Recognition of a bacterial monooxygenase by a nanobody

The site considered here, on the antibiotic biosynthesis monooxygenase of a Pseudonocardiales bacterium, poses a problem of mixed chemistry. A nonpolar proline and leucine lie among acidic and basic side chains, beside a short, polar loop. A binder must cover the nonpolar surface while giving partners to the charges and hydrogen-bonding groups it takes away from water.

Target sequence: MTNDHEVVDQAVVVIAHYRAQEGAEDTVAALLAEYSGLVRAEPGCAAFSAHQAYEDPREFVLCERYRDRTAFDQHCTSPHYLSIARDRIRPLLDRRDVTLYKGTLEP

Starting nanobody (VHH): QVKLEESGGGSVQAGGSLRLSCAASGHLPSNRVMGWFRQVPGKEREGVARINVRDGSTWYADSVRDRFTISQDNAKNTVYLQMNSLKLEDTAIYYCTLVNLPSNKRQPALVVWGQGTQVTVSS

Residues are numbered sequentially along each chain, without an antibody numbering scheme. All structures are models, and every effect on binding is a computed estimate that no experiment has tested.

In the starting model, the nanobody's framework carries much of the interface. Its Phe37 rests on target Arg90 and Pro91, and its Trp113 on target Asp87 and Pro91. Framework Glu44 and Arg45 form salt bridges with target Arg90 and Asp87, respectively. From CDR2, Arg50 reaches target Leu93 and Asp94. In CDR3, Val99 and Val111 cover target Pro91 and Leu92, while Ala109 meets target Thr27 and Leu92. Each candidate is made from, and compared with, the baseline, meaning the best design up to that point.

1. Leu101Phe and Ala109Pro, both in CDR3, give much lower predicted affinity. In the baseline, Leu101 only grazes the target from Gln21 to Ala24, whereas Ala109 lies against target Thr27 and Leu92 and makes a backbone hydrogen bond to Thr27. The candidate has no reliable binding pose, so its contacts cannot be read. Proline lacks an amide hydrogen and may forfeit that bond, but the two replacements cannot be judged separately here.

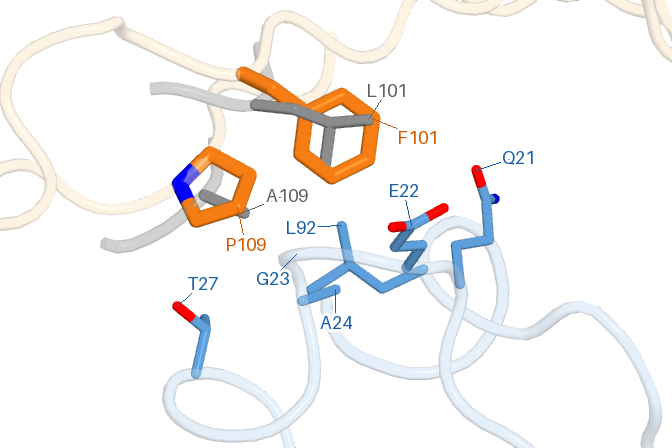
Leu101Phe and Ala109Pro beside target Gln21 to Ala24, Thr27 and Leu92, with old side chains in gray, new ones in orange and target residues in blue. Here and below, any dashes link polar atoms that lie close in one sampled model; the text follows the consensus of the predictions, so the two can differ.

2. With Leu101Trp and Val111Asn, predicted affinity falls far below the baseline. The model no longer settles on a dependable arrangement. Val111 ordinarily covers target Pro91 and Leu92, whose side chains offer an asparagine amide no hydrogen-bonding partner. That mismatch is a plausible cost, though the large indole at position 101 could also contribute.

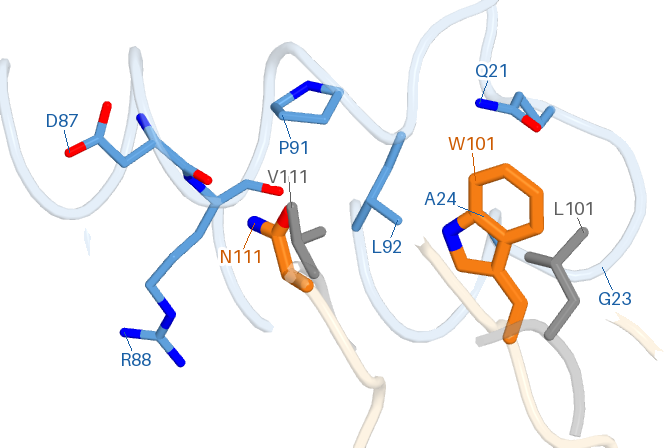
Leu101Trp and Val111Asn, overlaid on the baseline pose, near target Gln21, Ala24, Pro91 and Leu92.

3. Arg50Phe in CDR2, together with Pro108Arg in CDR3, lowers predicted affinity sharply. Arg50 forms a salt bridge with target Asp94 and a hydrogen bond to the backbone of target Leu93, and a phenyl ring can do neither. Pro108 only brushes target Thr27, but may help shape its own loop. With no trustworthy pose, the loss cannot be divided between them.

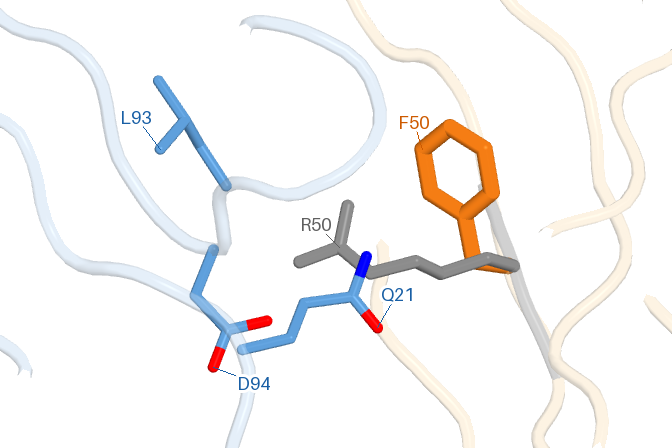
Arg50Phe, overlaid on the baseline pose, with target Gln21, Leu93 and Asp94.

4. Leu101Tyr alone leads to much lower predicted affinity. It exchanges a leucine that scarcely meets target Gln21 to Ala24 for a longer, more rigid side chain with a hydroxyl group, and the complex cannot be modeled with confidence. The loop as it stands may be unable to present the ring suitably, although there are no new contacts to confirm this.

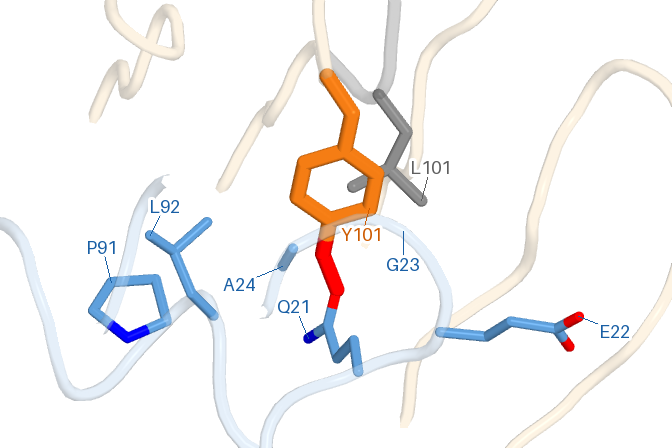
Leu101Tyr with target Gln21 to Ala24, Pro91 and Leu92.

5. The candidate bearing Arg50Asp and Pro108Ala also has far lower predicted affinity. No dependable pose emerges. Aspartate puts a negative charge where the nanobody faces target Asp94, so an attraction probably becomes a repulsion. Position 108 again changes at the same time, leaving the share of each replacement uncertain.

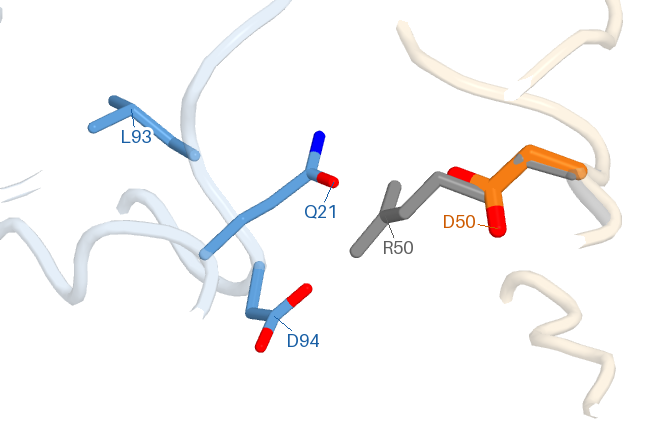
Arg50Asp, overlaid on the baseline pose, with target Gln21, Leu93 and Asp94.

6. Predicted affinity is lower with Leu101Gln. The glutamine turns leucine's glancing contact into a hydrogen bond with target Gln21, yet this brings no net benefit. One interpretation is that an exposed bond between flexible amides gains little over their bonds to water, while leucine's nonpolar surface is given up.

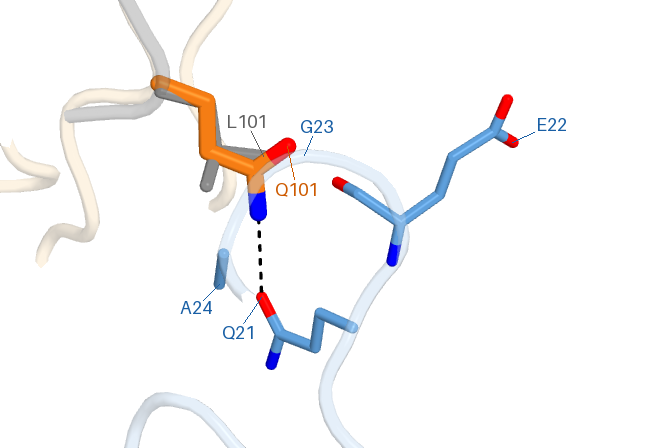
Leu101Gln beside target Gln21, Glu22, Gly23 and Ala24.

7. Asn52Arg, in CDR2, leaves predicted affinity essentially unchanged. Asparagine has no persistent contact with the target, and arginine only just reaches target Glu22. The charges are complementary, but no salt bridge forms, presumably because both groups remain mobile and solvated. The baseline keeps Asn52.

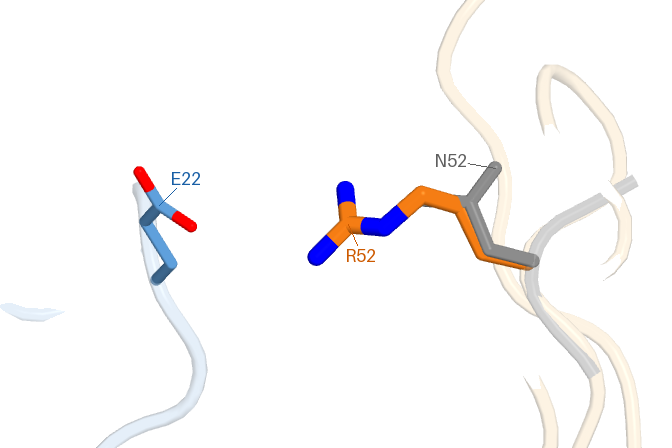
Asn52Arg near target Glu22.

8. Combining Leu101Phe with Gln107Lys in CDR3 makes predicted affinity much lower. Phe101 lies against target Gln21, Gly23, Ala24 and Leu92, a fuller contact than leucine makes, while neither residue at position 107 steadily engages the target. Elsewhere, nanobody Glu44 gains a salt bridge to target Arg96, and Arg50 meets target Gln21. However, Ala109 loses its backbone hydrogen bond to target Thr27, and Val111 leaves target Leu92. The added contacts seem to come at the expense of more valuable ones.

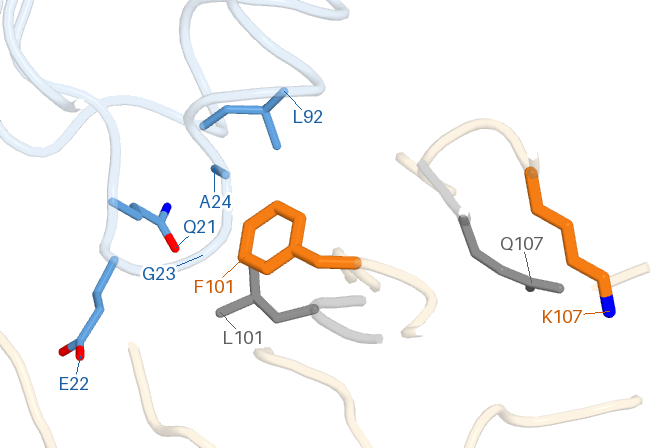
Leu101Phe and Gln107Lys with target Gln21 to Ala24 and Leu92.

9. Ala109Thr causes a large drop in predicted affinity. Threonine still touches target Thr27 and Leu92, but the backbone hydrogen bond is gone. Although nanobody Arg50 gains contact with target Gln21, Glu44 no longer lies against target Tyr81, Val99 leaves target Pro91, and Val111 leaves target Leu92. Branching next to the backbone may alter how CDR3 sits, with effects that spread across the interface.

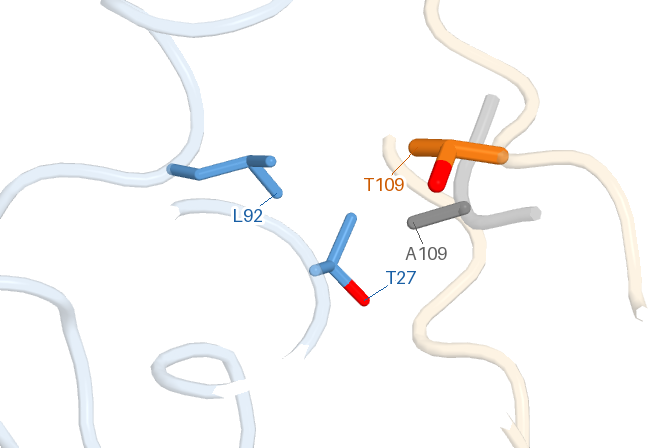
Ala109Thr beside target Thr27 and Leu92, with the baseline nanobody overlaid on the candidate's pose.

10. Pro29Ser, in CDR1, gives higher predicted affinity. Neither residue makes a lasting contact with the target, so direct interactions do not explain the gain. Removing the proline ring may let the neighboring loops settle differently. Ser29 is carried forward, and in this new baseline the nanobody's Val33 rests on target Gln21, Leu101 and Ala109 both meet target Ala24, and Arg50 hydrogen-bonds to the backbone of target Asp94.

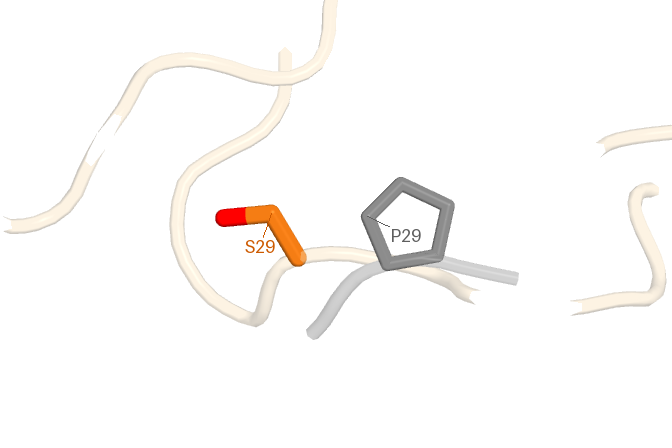
Pro29Ser, with no target residue near enough to be drawn.

11. On the Ser29 baseline, Ala109Pro lowers predicted affinity. Proline keeps alanine's contacts with target Ala24 and Thr27 and adds Leu92, but lacks the backbone hydrogen bond to Thr27. Nanobody Arg50 also loses its salt bridge to target Asp94, Val99 leaves target Leu92, and Leu101 leaves target Ala24. With these neighbors, the ring's extra contact apparently fails to repay the losses.

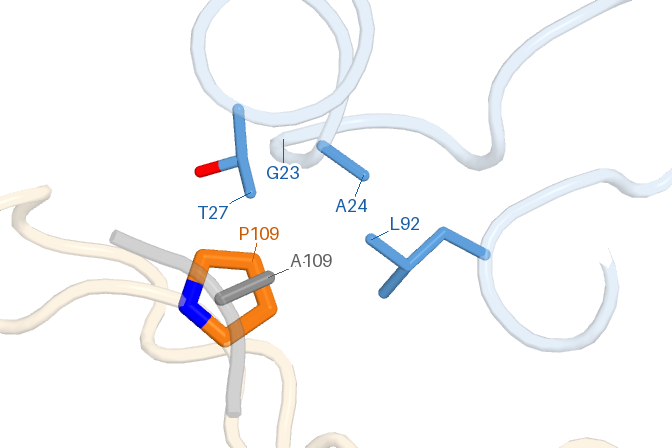
Ala109Pro with target Gly23, Ala24, Thr27 and Leu92.

12. Predicted affinity is far lower when Pro102Leu accompanies Lys105Val in CDR3. Position 102 skims target Gly23 both before and after, and position 105 trades a faint contact with target Asp26 for one with target Ala30. Such small differences do not account for the result. A change in loop shape or the loss of positive charge is possible, but neither is established.

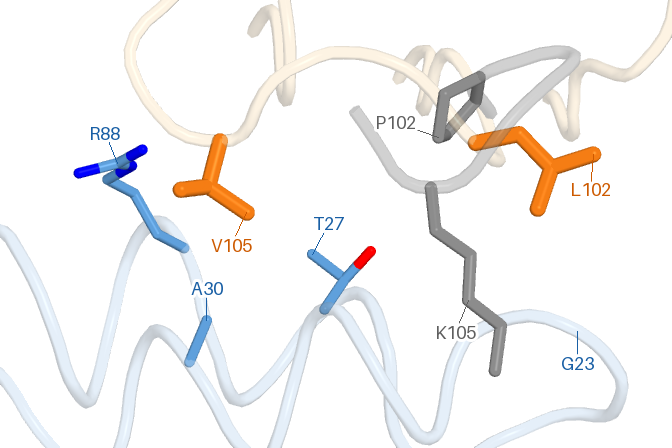
Pro102Leu and Lys105Val near target Gly23, Thr27 and Ala30, with the baseline nanobody overlaid on the candidate's pose.

13. Ala109Gly results in much lower predicted affinity. Glycine preserves the backbone hydrogen bond to target Thr27 but has no methyl group to set against target Ala24 and Thr27. Nanobody Val33 also leaves target Gln21, and Arg50 loses its bond to the backbone of target Asp94. The hydrogen bond at position 109 thus appears insufficient without side-chain contact, and glycine's flexibility may add to the cost.

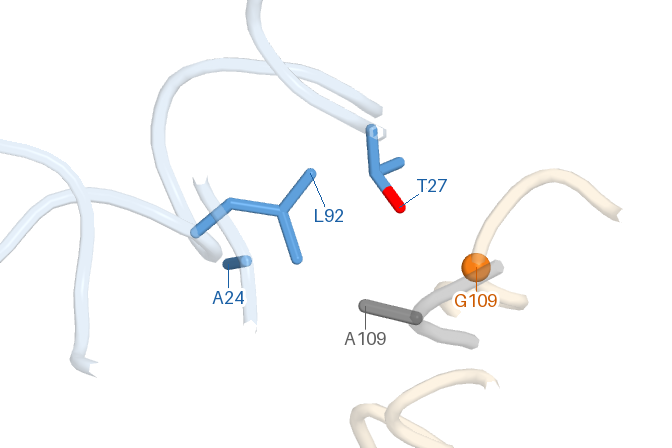
Ala109Gly with target Ala24, Thr27 and Leu92.

14. Asn52Arg, now in the presence of Ser29, makes no appreciable difference to predicted affinity. Where asparagine has no regular partner, arginine grazes target Gln21 and Glu22 without forming a salt bridge. As in candidate 7, mere proximity to an opposite charge seems worth little, and the replacement is not retained.

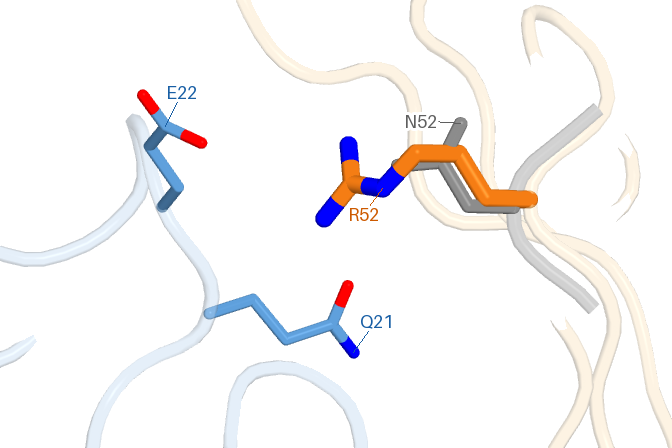
Asn52Arg near target Gln21 and Glu22.

15. The CDR3 pair Val99Ile and Pro108Val has lower predicted affinity. Isoleucine covers target Pro91 and Leu92 as valine does, and Val108 meets target Thr27 more fully than proline. Yet nanobody Val33 leaves target Gln21, Phe37 leaves target Arg90, and Arg50 loses its bond to the backbone of target Asp94. Either added bulk at 99 or the loss of proline's constraint at 108 could shift the nanobody enough to loosen these contacts.

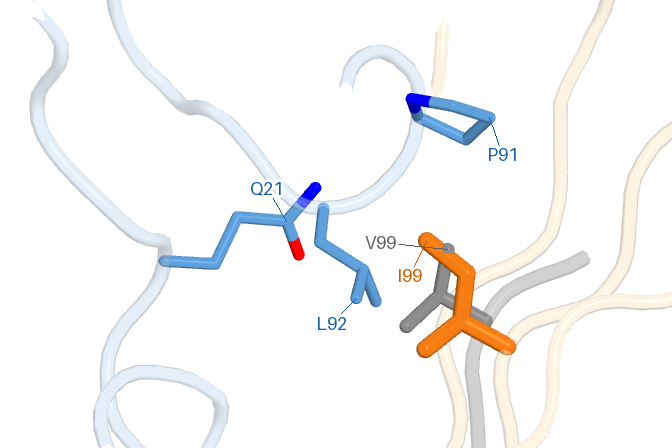
Val99Ile with target Gln21, Pro91 and Leu92.

16. Leu101Tyr together with Ala109Pro raises predicted affinity. Where leucine meets only target Ala24, tyrosine covers Gly23 and Ala24 and hydrogen-bonds to target Gln21. Pro109 rests on target Thr27 and Leu92, giving up alanine's contact with Ala24 and its backbone hydrogen bond. Each replacement is unfavorable alone, in candidates 4 and 11, which suggests cooperation: proline may hold the loop in a shape that presents the tyrosine ring. Candidate 4 lacks Ser29, however, so that residue may also matter to tyrosine's fit. Both replacements join Ser29 in the baseline.

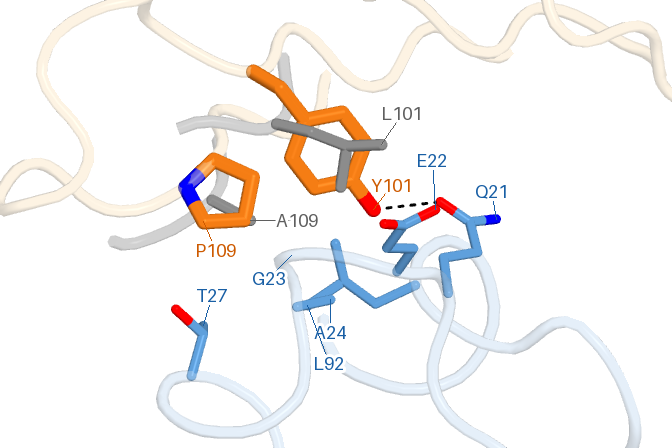
Leu101Tyr and Ala109Pro with target Gln21 to Ala24, Thr27 and Leu92.

17. With Arg50Ser, predicted affinity drops steeply. Baseline Arg50 lies against target Asp94, pairs with its carboxylate and hydrogen-bonds to its backbone. Serine is short and uncharged, and the candidate has no credible pose. This single replacement isolates position 50 and, in agreement with candidates 3 and 5, points to a need for arginine's reach and charge.

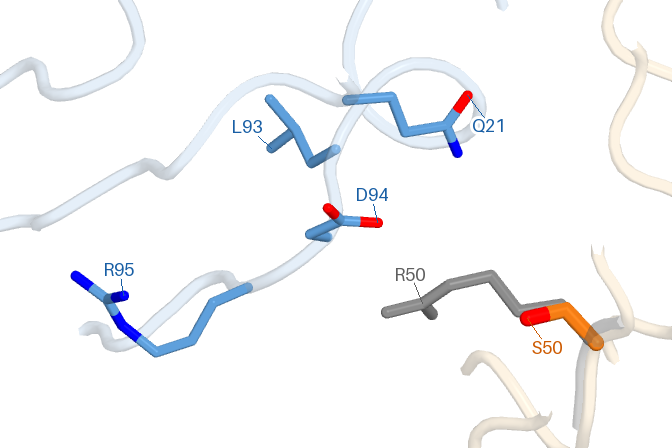
Arg50Ser, overlaid on the baseline pose, with target Gln21, Leu93, Asp94 and Arg95.

18. Tyr101Glu combined with Pro109Tyr yields lower predicted affinity. Glu101 keeps none of tyrosine's contacts with target Gln21, Gly23 and Ala24, and its charge may be poorly suited to the neighborhood of target Glu22. Tyr109 covers target Gly23, Ala24 and Thr27, hydrogen-bonds to the backbone of Gly23 and restores the backbone bond to Thr27, but lacks proline's contact with target Leu92. A ring reaching this surface from position 109 does not appear to make up for what the pair removes.

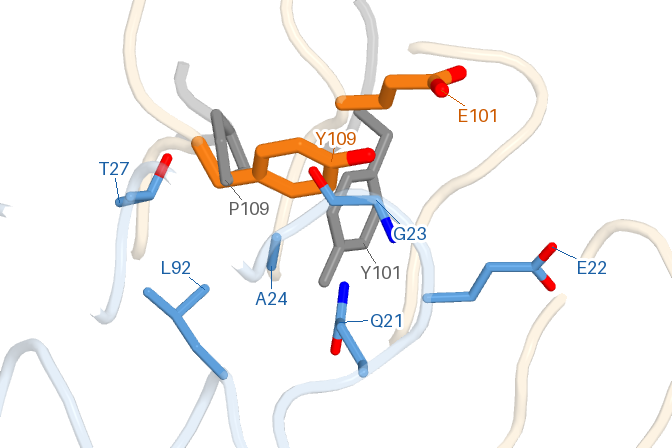
Tyr101Glu and Pro109Tyr with target Gln21 to Ala24, Thr27 and Leu92.

19. Predicted affinity is lower after Tyr101Phe, which removes only a hydroxyl group. The ring still lies on target Gly23 and Ala24 and touches Gln21, and nanobody Pro109 gains contact with target Ala24, but the hydrogen bond to Gln21 disappears. That bond probably contributes in this setting. Since Gln101 also bonds to target Gln21 without benefit in candidate 6, the advantage may lie in presenting the polar group from a rigid, well-seated ring.

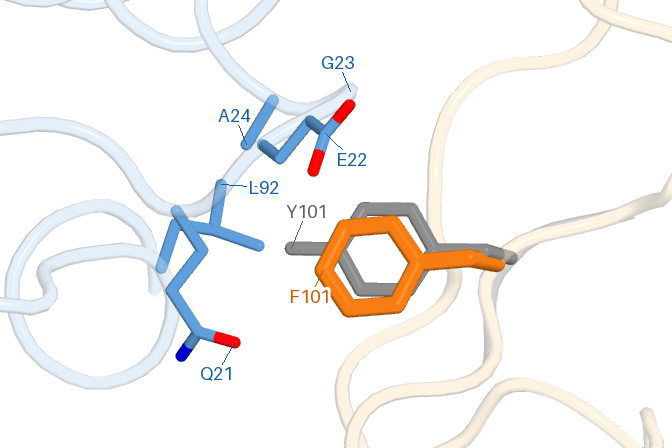
Tyr101Phe with target Gln21 to Ala24 and Leu92.

The best design overall is candidate 16, which carries Pro29Ser, Leu101Tyr and Ala109Pro. Its interface is modeled with confidence, and its predicted affinity is much higher than that of the starting nanobody.

Final sequence: QVKLEESGGGSVQAGGSLRLSCAASGHLSSNRVMGWFRQVPGKEREGVARINVRDGSTWYADSVRDRFTISQDNAKNTVYLQMNSLKLEDTAIYYCTLVNYPSNKRQPPLVVWGQGTQVTVSS

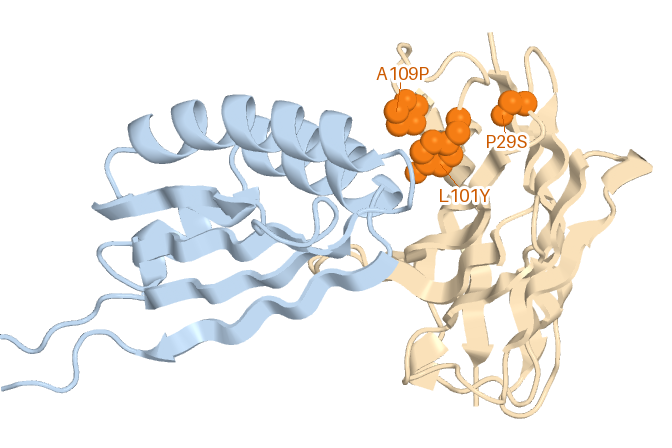
The final complex, with the target in pale blue, the nanobody in pale orange and the side chains that differ from the start as orange spheres.

For this target, the predictions favor a nonpolar center bordered by matched polar groups. Target Pro91 and Leu92 are covered by the nanobody's Val99 and Val111, with Phe37 and Trp113 adding aromatic surface over Pro91. At the border, nanobody Glu44 pairs with target Arg90 and hydrogen-bonds to target Tyr81, while Arg45 pairs with target Asp87 despite lying close to target Arg86. These framework residues are never replaced, so their importance is inferred from contacts alone. The evidence is more direct for arginine at position 50, opposite target Asp94, since every candidate lacking it loses a reliable pose.

Against target Gln21 to Ala24, Thr27 and Leu92, the models prefer Tyr101 and Pro109 as a pair, in a nanobody that also has Ser29. Tyrosine supplies a flat surface and a hydrogen bond, and proline a compact nonpolar contact. The predictions argue against removing Arg50, placing glycine or threonine at 109, or introducing Tyr101 or Pro109 without its partner, and they show no benefit from arginine at 52. Across the site, they favor new contacts that leave intact the cover over target Pro91 and Leu92 and the pairing with target Asp94.